Scientist: The target is a CesT family type III secretion system chaperone from Gammaproteobacteria, or possibly one domain of it: MNAQFEYLVKQVLLAIGLELEPTPEGLYIMEVDGKLDIYLSCHEEKWVLLYCELGEVNDESKILAATNLFGKEWPAHIIGQYEEKIIFWSQHCLDSLTPVELKSWLERFIQDAEGQLSELLAFDIGE

The starting minibinder is: MEIEFTPDELRVTVDYDGRTFTLIIPIREGEEVEYSFDGDDIVIVIYYRDDDGNVVVVYRVRARQ

Folding the sequences together gives this model.
Amino acid sequence: MNAQFEYLVKQVLLAIGLELEPTPEGLYIMEVDGKLDIYLSCHEEKWVLLYCELGEVNDESKILAATNLFGKEWPAHIIGQYEEKIIFWSQHCLDSLTPVELKSWLERFIQDAEGQLSELLAFDIGE
Amino acid sequence: MEIEFTPDELRVTVDYDGRTFTLIIPIREGEEVEYSFDGDDIVIVIYYRDDDGNVVVVYRVRARQ
Repeated sequence: MNAQFEYLVKQVLLAIGLELEPTPEGLYIMEVDGKLDIYLSCHEEKWVLLYCELGEVNDESKILAATNLFGKEWPAHIIGQYEEKIIFWSQHCLDSLTPVELKSWLERFIQDAEGQLSELLAFDIGE
Repeated sequence: MEIEFTPDELRVTVDYDGRTFTLIIPIREGEEVEYSFDGDDIVIVIYYRDDDGNVVVVYRVRARQ
């Protein structure tokens, strides 16, 4: 249990109208618009991690991962692979993250994840 | 705001800034869920009883209507 991380999560949830106590350890799951499961966690008491699964790895997803090498903004949003899944993820230092920044980062992460998901779906329809 | 639970999870859905957000809270084996109203708020508690019979709160969620 990390008190700073729990504080950040509590403030973001409160901003959307939810108060959660006691704060659960480690991992928070938030489904957005019925289509994206966003995972929020704390790693090694140093990092805040945002991630979601975009789908199964295929040739189109490898092209997307290659074009996502250099993020344009901070924190960078990265397409990666874990096992056979396309993982969209980002991280920020815990020590320097504020609730306002986490909320803004989450909003941008959701928008970018939707964009990546739309591109992958367009390729699949083209089969 | 919507509240939905199954044997395995509690789902609390709010609308915010044109999106729907659903907080997904796991319900472990042996845990129970109770809810109540506190004015305009819904308060949801997930708890279990330990070996001595004491109530141990795992989560408390308050959602404004």

Colleague: Every structure and binding outcome here is a computed prediction, and none is a measurement.

Scientist: The first candidate carries Tyr16His, Phe21Lys, Arg60Glu and Val61Phe. In the binder, Tyr16 touches target Ile16 and hydrogen-bonds to target Lys103, while Phe21 rests on target Ile16, Met30, Val32 and Ile110. Arg60 pairs its backbone with target Glu21, and Val61 touches target Leu20. Is the set neutral for binding?

Colleague: No, it's predicted to be very detrimental, with no reliable bound arrangement. Putting charged lysine in a hydrophobic patch is a plausible cause, though the edits can't be separated. The starting design remains the reference.

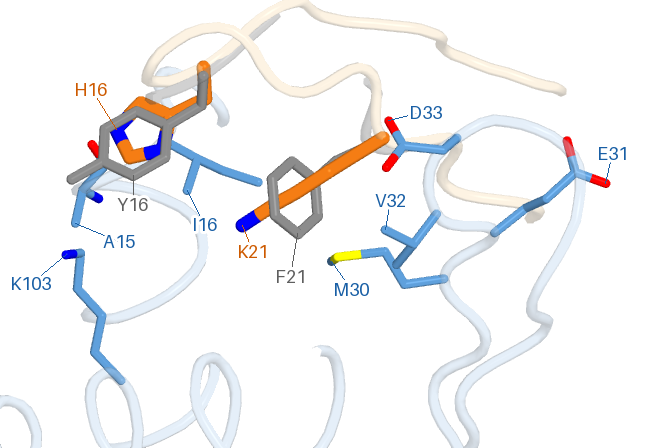
Tyr16His and Phe21Lys overlaid on the reference pose near target Ile16, Met30, Val32 and Lys103, with old side chains gray, new ones orange and target residues blue. Dashes in these pictures mark polar contacts in a single prediction; the text follows the consensus of the predictions, so the two can differ.

Scientist: Next come Arg19Leu, Leu23Arg, Ile24Asp and Ala63Val. Arg19 forms salt bridges with target Asp33 and Glu114, and Leu23 lies against target Leu13 and Leu18. Ile24 meets target Ile29 through backbone and side chain, and Ala63 grazes target Gly17 and Leu18. Any binding benefit?

Colleague: None. The set is a major predicted liability, and the binder's placement becomes uncertain. It removes a charge that complements the target and adds charges at hydrophobic contacts, either of which could hurt.

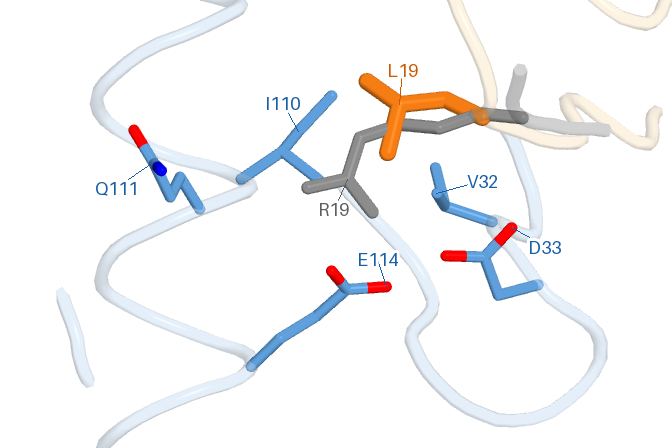
Arg19Leu with target Asp33, Ile110 and Glu114.

Scientist: Take Arg11Ser, Phe21Pro, Thr22Met and Val58Ala. Arg11 makes a salt bridge with target Glu31, and Thr22 pairs with that residue's backbone. Phe21 covers the target's hydrophobic patch, and Val58 brushes target Pro22. Would these count as affinity-maturing?

Colleague: No, predicted affinity erodes sharply, and no convincing complex forms. Proline lacks a backbone NH and fits poorly in strands, so it may disturb the binder strand that pairs with the target. The lost ring and salt bridge could also matter.

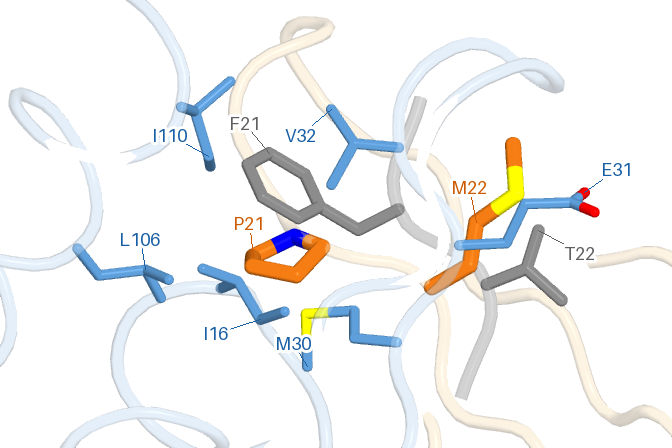
Phe21Pro and Thr22Met overlaid on the reference pose near target Ile16, Met30, Glu31, Val32 and Ile110.

Scientist: Thr20 hydrogen-bonds with target Asp33, including backbone to backbone. Can I order Thr20Ser without worrying about losing binding?

Colleague: Yes, predicted binding holds about steady. Serine keeps those bonds, so threonine's methyl group seems dispensable. Nearby, binder Leu23 trades target Leu13 for Met30. With no clear gain, the reference keeps threonine.

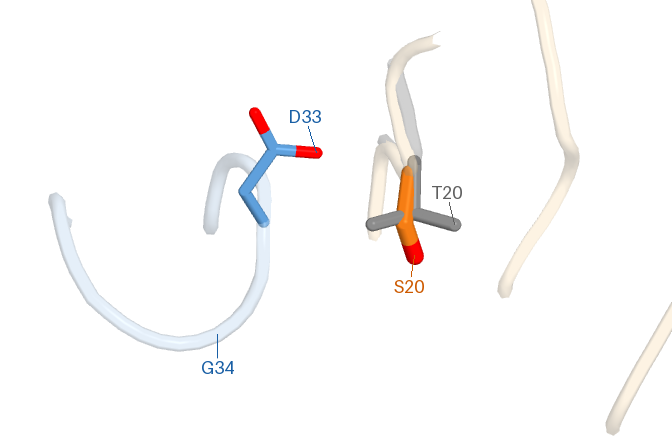
Thr20Ser beside target Asp33 and Gly34.

Scientist: Tyr16 sits against target Ile16 and Lys103, with a hydrogen bond to the lysine. What happens to binding in the Tyr16Phe variant?

Colleague: It's predicted to stay put. Phenylalanine still touches target Ile16 but loses Lys103, and binder Leu23 makes the same trade as before. The hydrogen bond apparently adds little, perhaps because water can replace it. The edit isn't kept.

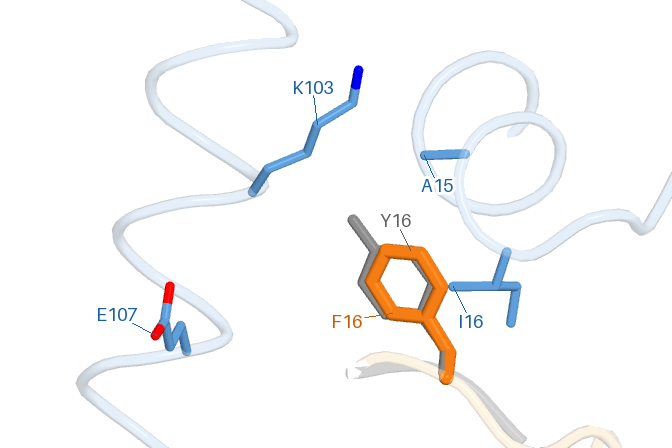
Tyr16Phe with target Ala15, Ile16, Lys103 and Glu107.

Scientist: Now Phe21Ser, Tyr59Trp, Arg60Trp and Arg62Tyr. Phe21 occupies the target's hydrophobic patch, and Tyr59 leans on target Leu20 and Pro24. Arg60 and Arg62 pair their backbones with target Glu21 and Glu19, respectively, and Arg62 adds a salt bridge there. Quick sanity check: gain, loss or wash?

Colleague: A large predicted loss, with no dependable docking. Serine would leave the patch poorly covered, and the bulky new rings might crowd the binder's last strand. I can't say which matters more.

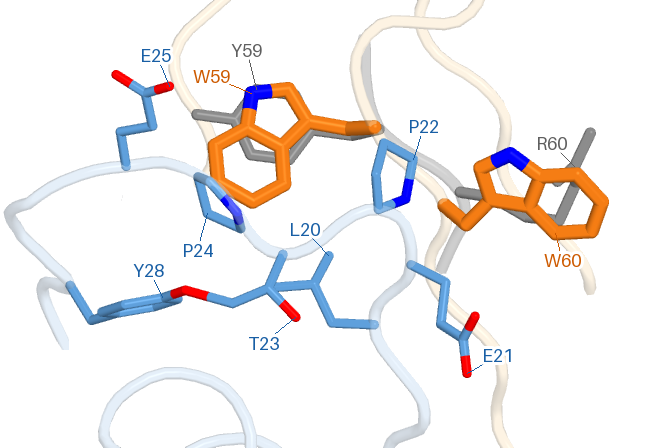
Tyr59Trp and Arg60Trp overlaid on the reference pose near target Leu20, Glu21, Pro22 and Pro24.

Scientist: What about Tyr59Leu alone, replacing the ring that touches target Leu20 and Pro24? Is that a neutral change?

Colleague: No, it's predicted to be beneficial. Leucine keeps those partners and also reaches target Pro22. Binder Leu23 shifts from target Leu13 to Leu20, while binder Arg62 loses its salt bridge with target Glu19. A smaller aliphatic side chain may let the binder settle more snugly around target Leu20. This becomes the reference.

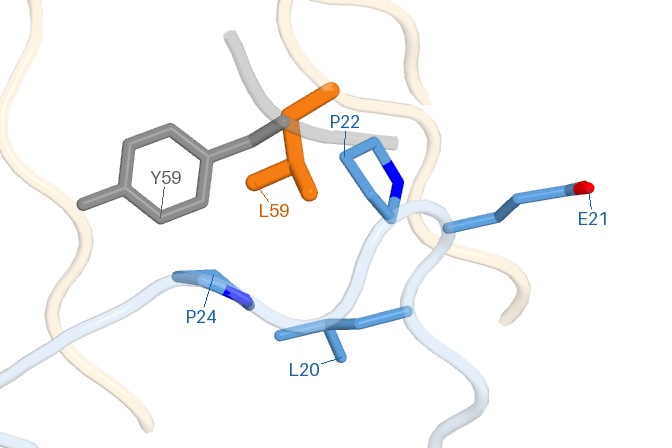
Tyr59Leu with target Leu20, Glu21, Pro22 and Pro24.

Scientist: The next candidate adds Asp15Glu, Ser36Ala, Val58Pro and Gln65Asn. Val58 lightly touches target Pro22, and the others have no consistent target contact. Any benefit to binding?

Colleague: Yes, a predicted benefit, and all four edits enter the reference. Binder Glu15 just reaches target Ile16, Pro58 skims target Glu21 and Pro22, and Ala36 and Asn65 make no stable contact. That hardly explains the gain. Proline might stiffen the loop before the binder's last strand, but no single edit can take the credit.

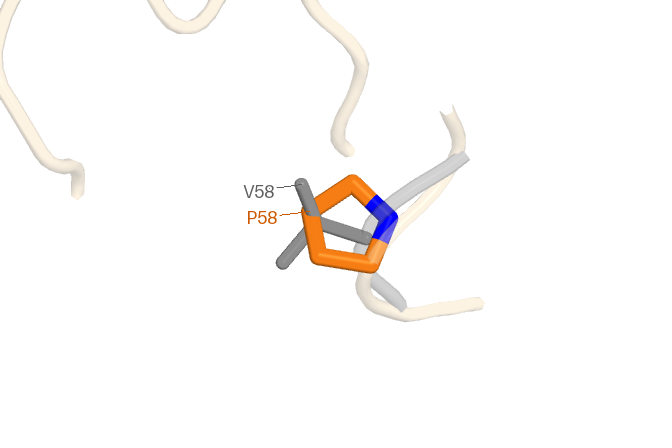
Val58Pro, with no target residue close enough to be drawn.

Scientist: Consider Leu23Val, Pro58Val, Leu59Tyr and Ala63Val. Leu23 now contacts target Leu18 and Leu20, and Leu59 contacts target Leu20 and Pro24. Pro58 skims target Glu21 and Pro22, and Ala63 grazes target Gly17 and Leu18. Does this mature affinity?

Colleague: No, predicted affinity falls steeply. Val23 reaches only target Leu18, Tyr59 sits on target Thr23 and Pro24, and Val58 moves to target Pro24. Val63 remains peripheral. Binder Arg62 regains its salt bridge, but positions 23 and 59 have both let go of target Leu20, which probably costs more. The reference stands.

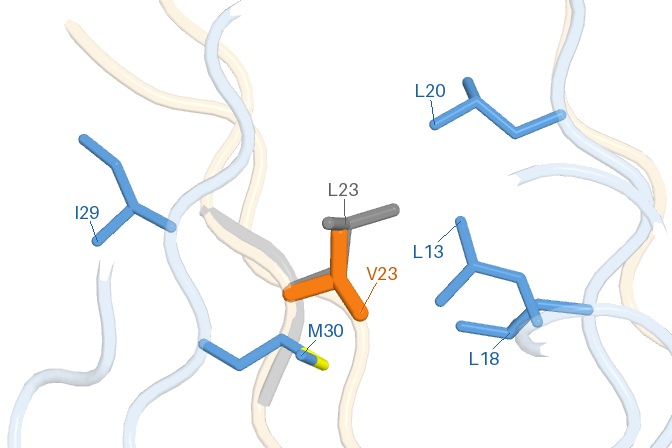
Leu23Val with target Leu13, Leu18, Leu20, Ile29 and Met30.

Scientist: Val61 also rests on target Leu20. Could I order Val61Ile without risking binding?

Colleague: Yes, binding is expected to hold. Isoleucine touches the same leucine and gains no new partner. Both side chains are hydrophobic and beta-branched, which suits a strand and likely makes them interchangeable here. Valine stays.

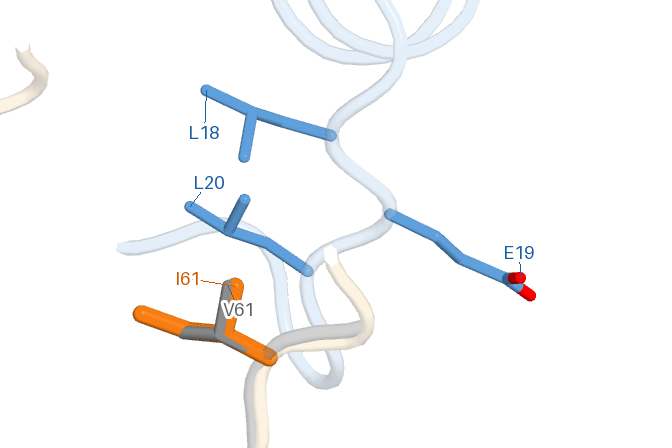
Val61Ile with target Leu18, Glu19 and Leu20.

Scientist: Next are Glu15Lys, Thr20Asn, Phe21Lys and Thr22Val. Glu15 brushes target Ile16, Thr20 and Thr22 hydrogen-bond with target Asp33 and Glu31, respectively, and Phe21 touches target Ile16, Val32 and Ile110. What happens to binding?

Colleague: It's predicted to drop a long way. Asn20 and Val22 preserve the backbone pairing, though a further bond from position 20 to the target Asp33 backbone disappears, and Lys15 loses touch. Lys21 finds target Met30 and a salt bridge with target Glu107, but abandons the ring's hydrophobic partners. I suspect that's a poor exchange, although the other edits may contribute.

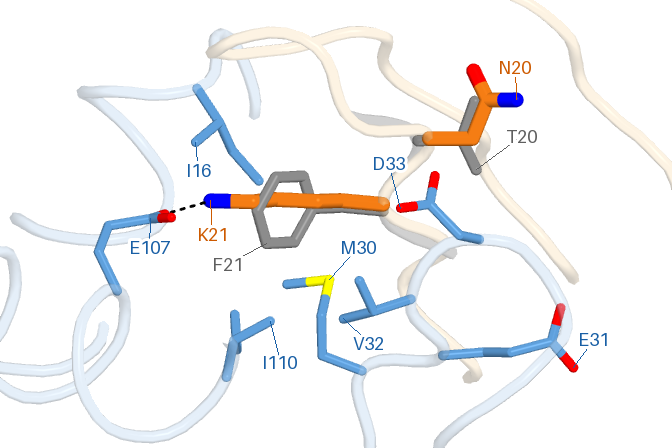
Phe21Lys and Thr20Asn with target Ile16, Met30, Val32, Asp33, Glu107 and Ile110.

Scientist: Thr20Ser comes up again, on a reference where Thr20 has that further bond to the target Asp33 backbone. Gain, loss or wash?

Colleague: A predicted wash. Serine drops that bond but keeps the others to target Asp33, which suggests the backbone pairing matters more. The reference is unchanged.

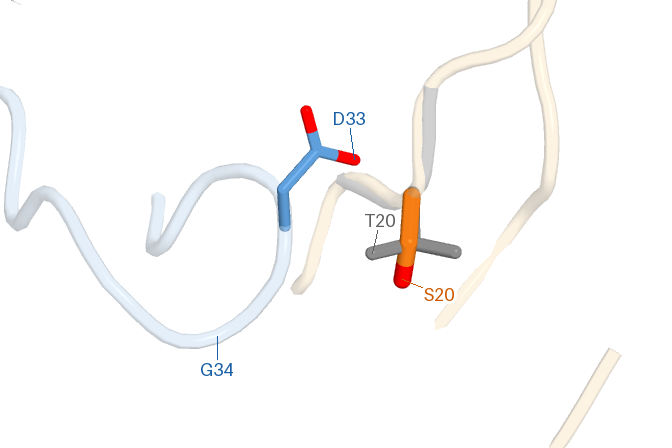
Thr20Ser next to target Asp33 and Gly34.

Scientist: Then Arg11Ile, Leu23Val, Ile24Thr and Phe37Arg. Arg11 bridges to target Glu31, Leu23 touches target Leu18 and Leu20, and Ile24 pairs with and leans on target Ile29. Phe37 has no lasting target contact. Is this combination neutral?

Colleague: No, it's strongly detrimental in the prediction. Ile11, Thr24 and Arg37 make no steady contact, and Val23 again misses target Leu20. Binder Leu59 loses target Pro24, and binder Arg64 loses its backbone bond to target Gly17. Both pairing strands seem to loosen, despite new salt bridges from binder Arg28 to target Glu25 and binder Arg62 to target Glu19.

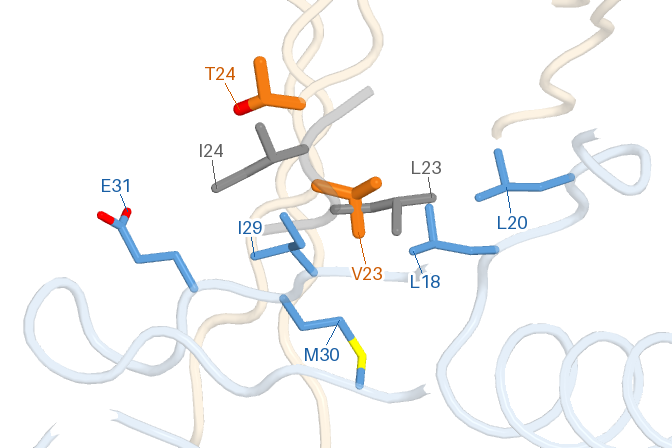
Leu23Val and Ile24Thr with target Leu18, Leu20, Ile29 and Met30.

Scientist: Back to Val61, against target Leu20. Any binding benefit from Val61Glu?

Colleague: None. Even alone, it's a severe predicted liability. Glutamate still touches target Leu20, but binder Leu23 loses that leucine and binder Leu59 loses target Pro24. A salt bridge from binder Arg28 to target Glu25 doesn't compensate. A carboxylate is costly to shield from water, and target Glu19 and Glu21 may repel it, so it probably unsettles the whole hydrophobic cluster.

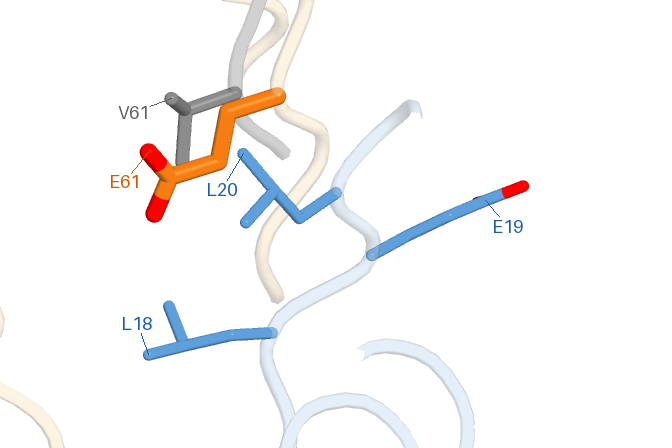
Val61Glu with target Leu18, Glu19 and Leu20.

Scientist: Phe37 sits in a binder strand with no regular target contact. Would Phe37Pro be affinity-maturing?

Colleague: No, predicted affinity stays flat, and the edit isn't kept. Proline makes no steady contact either, which may be why it's tolerated. That doesn't establish that the binder would fold as stably.

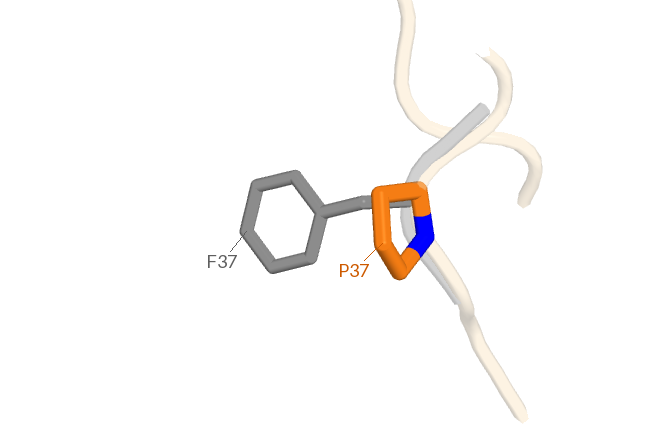
Phe37Pro, with no target residue near enough to be shown.

Scientist: Now Arg19Asp, Phe21Val, Thr22Ile and Arg60Ile. Arg19 bridges to target Asp33 and Glu114, and Phe21 touches target Ile16, Val32 and Ile110. Thr22 and Arg60 pair their backbones with target Glu31 and Glu21, respectively. Can I order this without losing binding?

Colleague: No, predicted binding drops heavily, and no trustworthy complex emerges. Aspartate would face acidic target residues, and valine may be too small for the patch. Neither suspicion is tested separately.

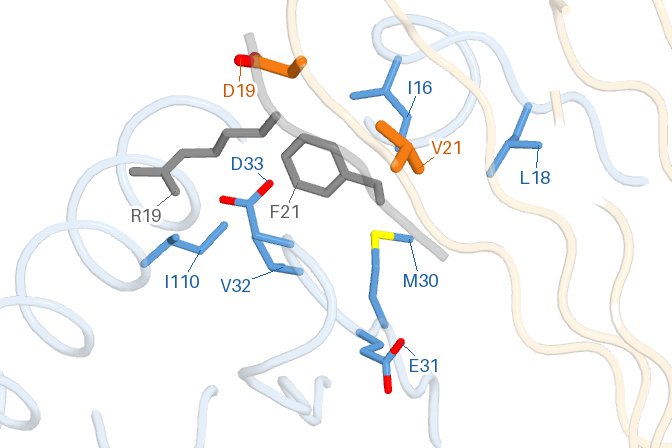
Arg19Asp and Phe21Val overlaid on the reference pose near target Ile16, Val32, Asp33 and Ile110.

Scientist: Which design comes out best overall?

Colleague: The one carrying Tyr59Leu plus Asp15Glu, Ser36Ala, Val58Pro and Gln65Asn. It's predicted to bind better than the start, with a confidently modelled interface: MEIEFTPDELRVTVEYDGRTFTLIIPIREGEEVEYAFDGDDIVIVIYYRDDDGNVVVPLRVRARN

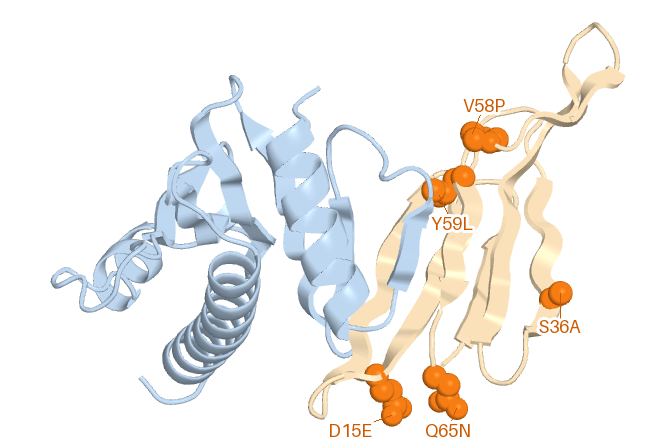
The final complex, with the target pale blue, the binder pale orange and side chains that differ from the start as orange spheres.

Scientist: So what does this target want from a binder?

Colleague: The predictions favor backbone pairing along two target strands, with hydrophobic side chains between them. Binder residues 20, 22 and 24 pair with target Asp33, Glu31 and Ile29, while 60, 62 and 64 pair with target Glu21, Glu19 and Gly17.

Around target Leu18 and Leu20, they favor binder Val12, Val14 and Leu23, leucine over tyrosine at 59, and valine or isoleucine at 61. Binder Phe21 covers target Ile16, Val32 and Ile110. Every candidate replacing Phe21 or Leu23 fares much worse, though always with other edits present. Binder Arg11 and Arg19 complement target Glu31, Asp33 and Glu114, while position 16 accepts tyrosine or phenylalanine, and 20 accepts threonine or serine.

The clearest thing to avoid is glutamate at 61. More tentatively, avoid charged or smaller side chains at 21 and 23, proline in a pairing strand, and an acid at 19. In these predictions, extra salt bridges don't make up for lost hydrophobic packing.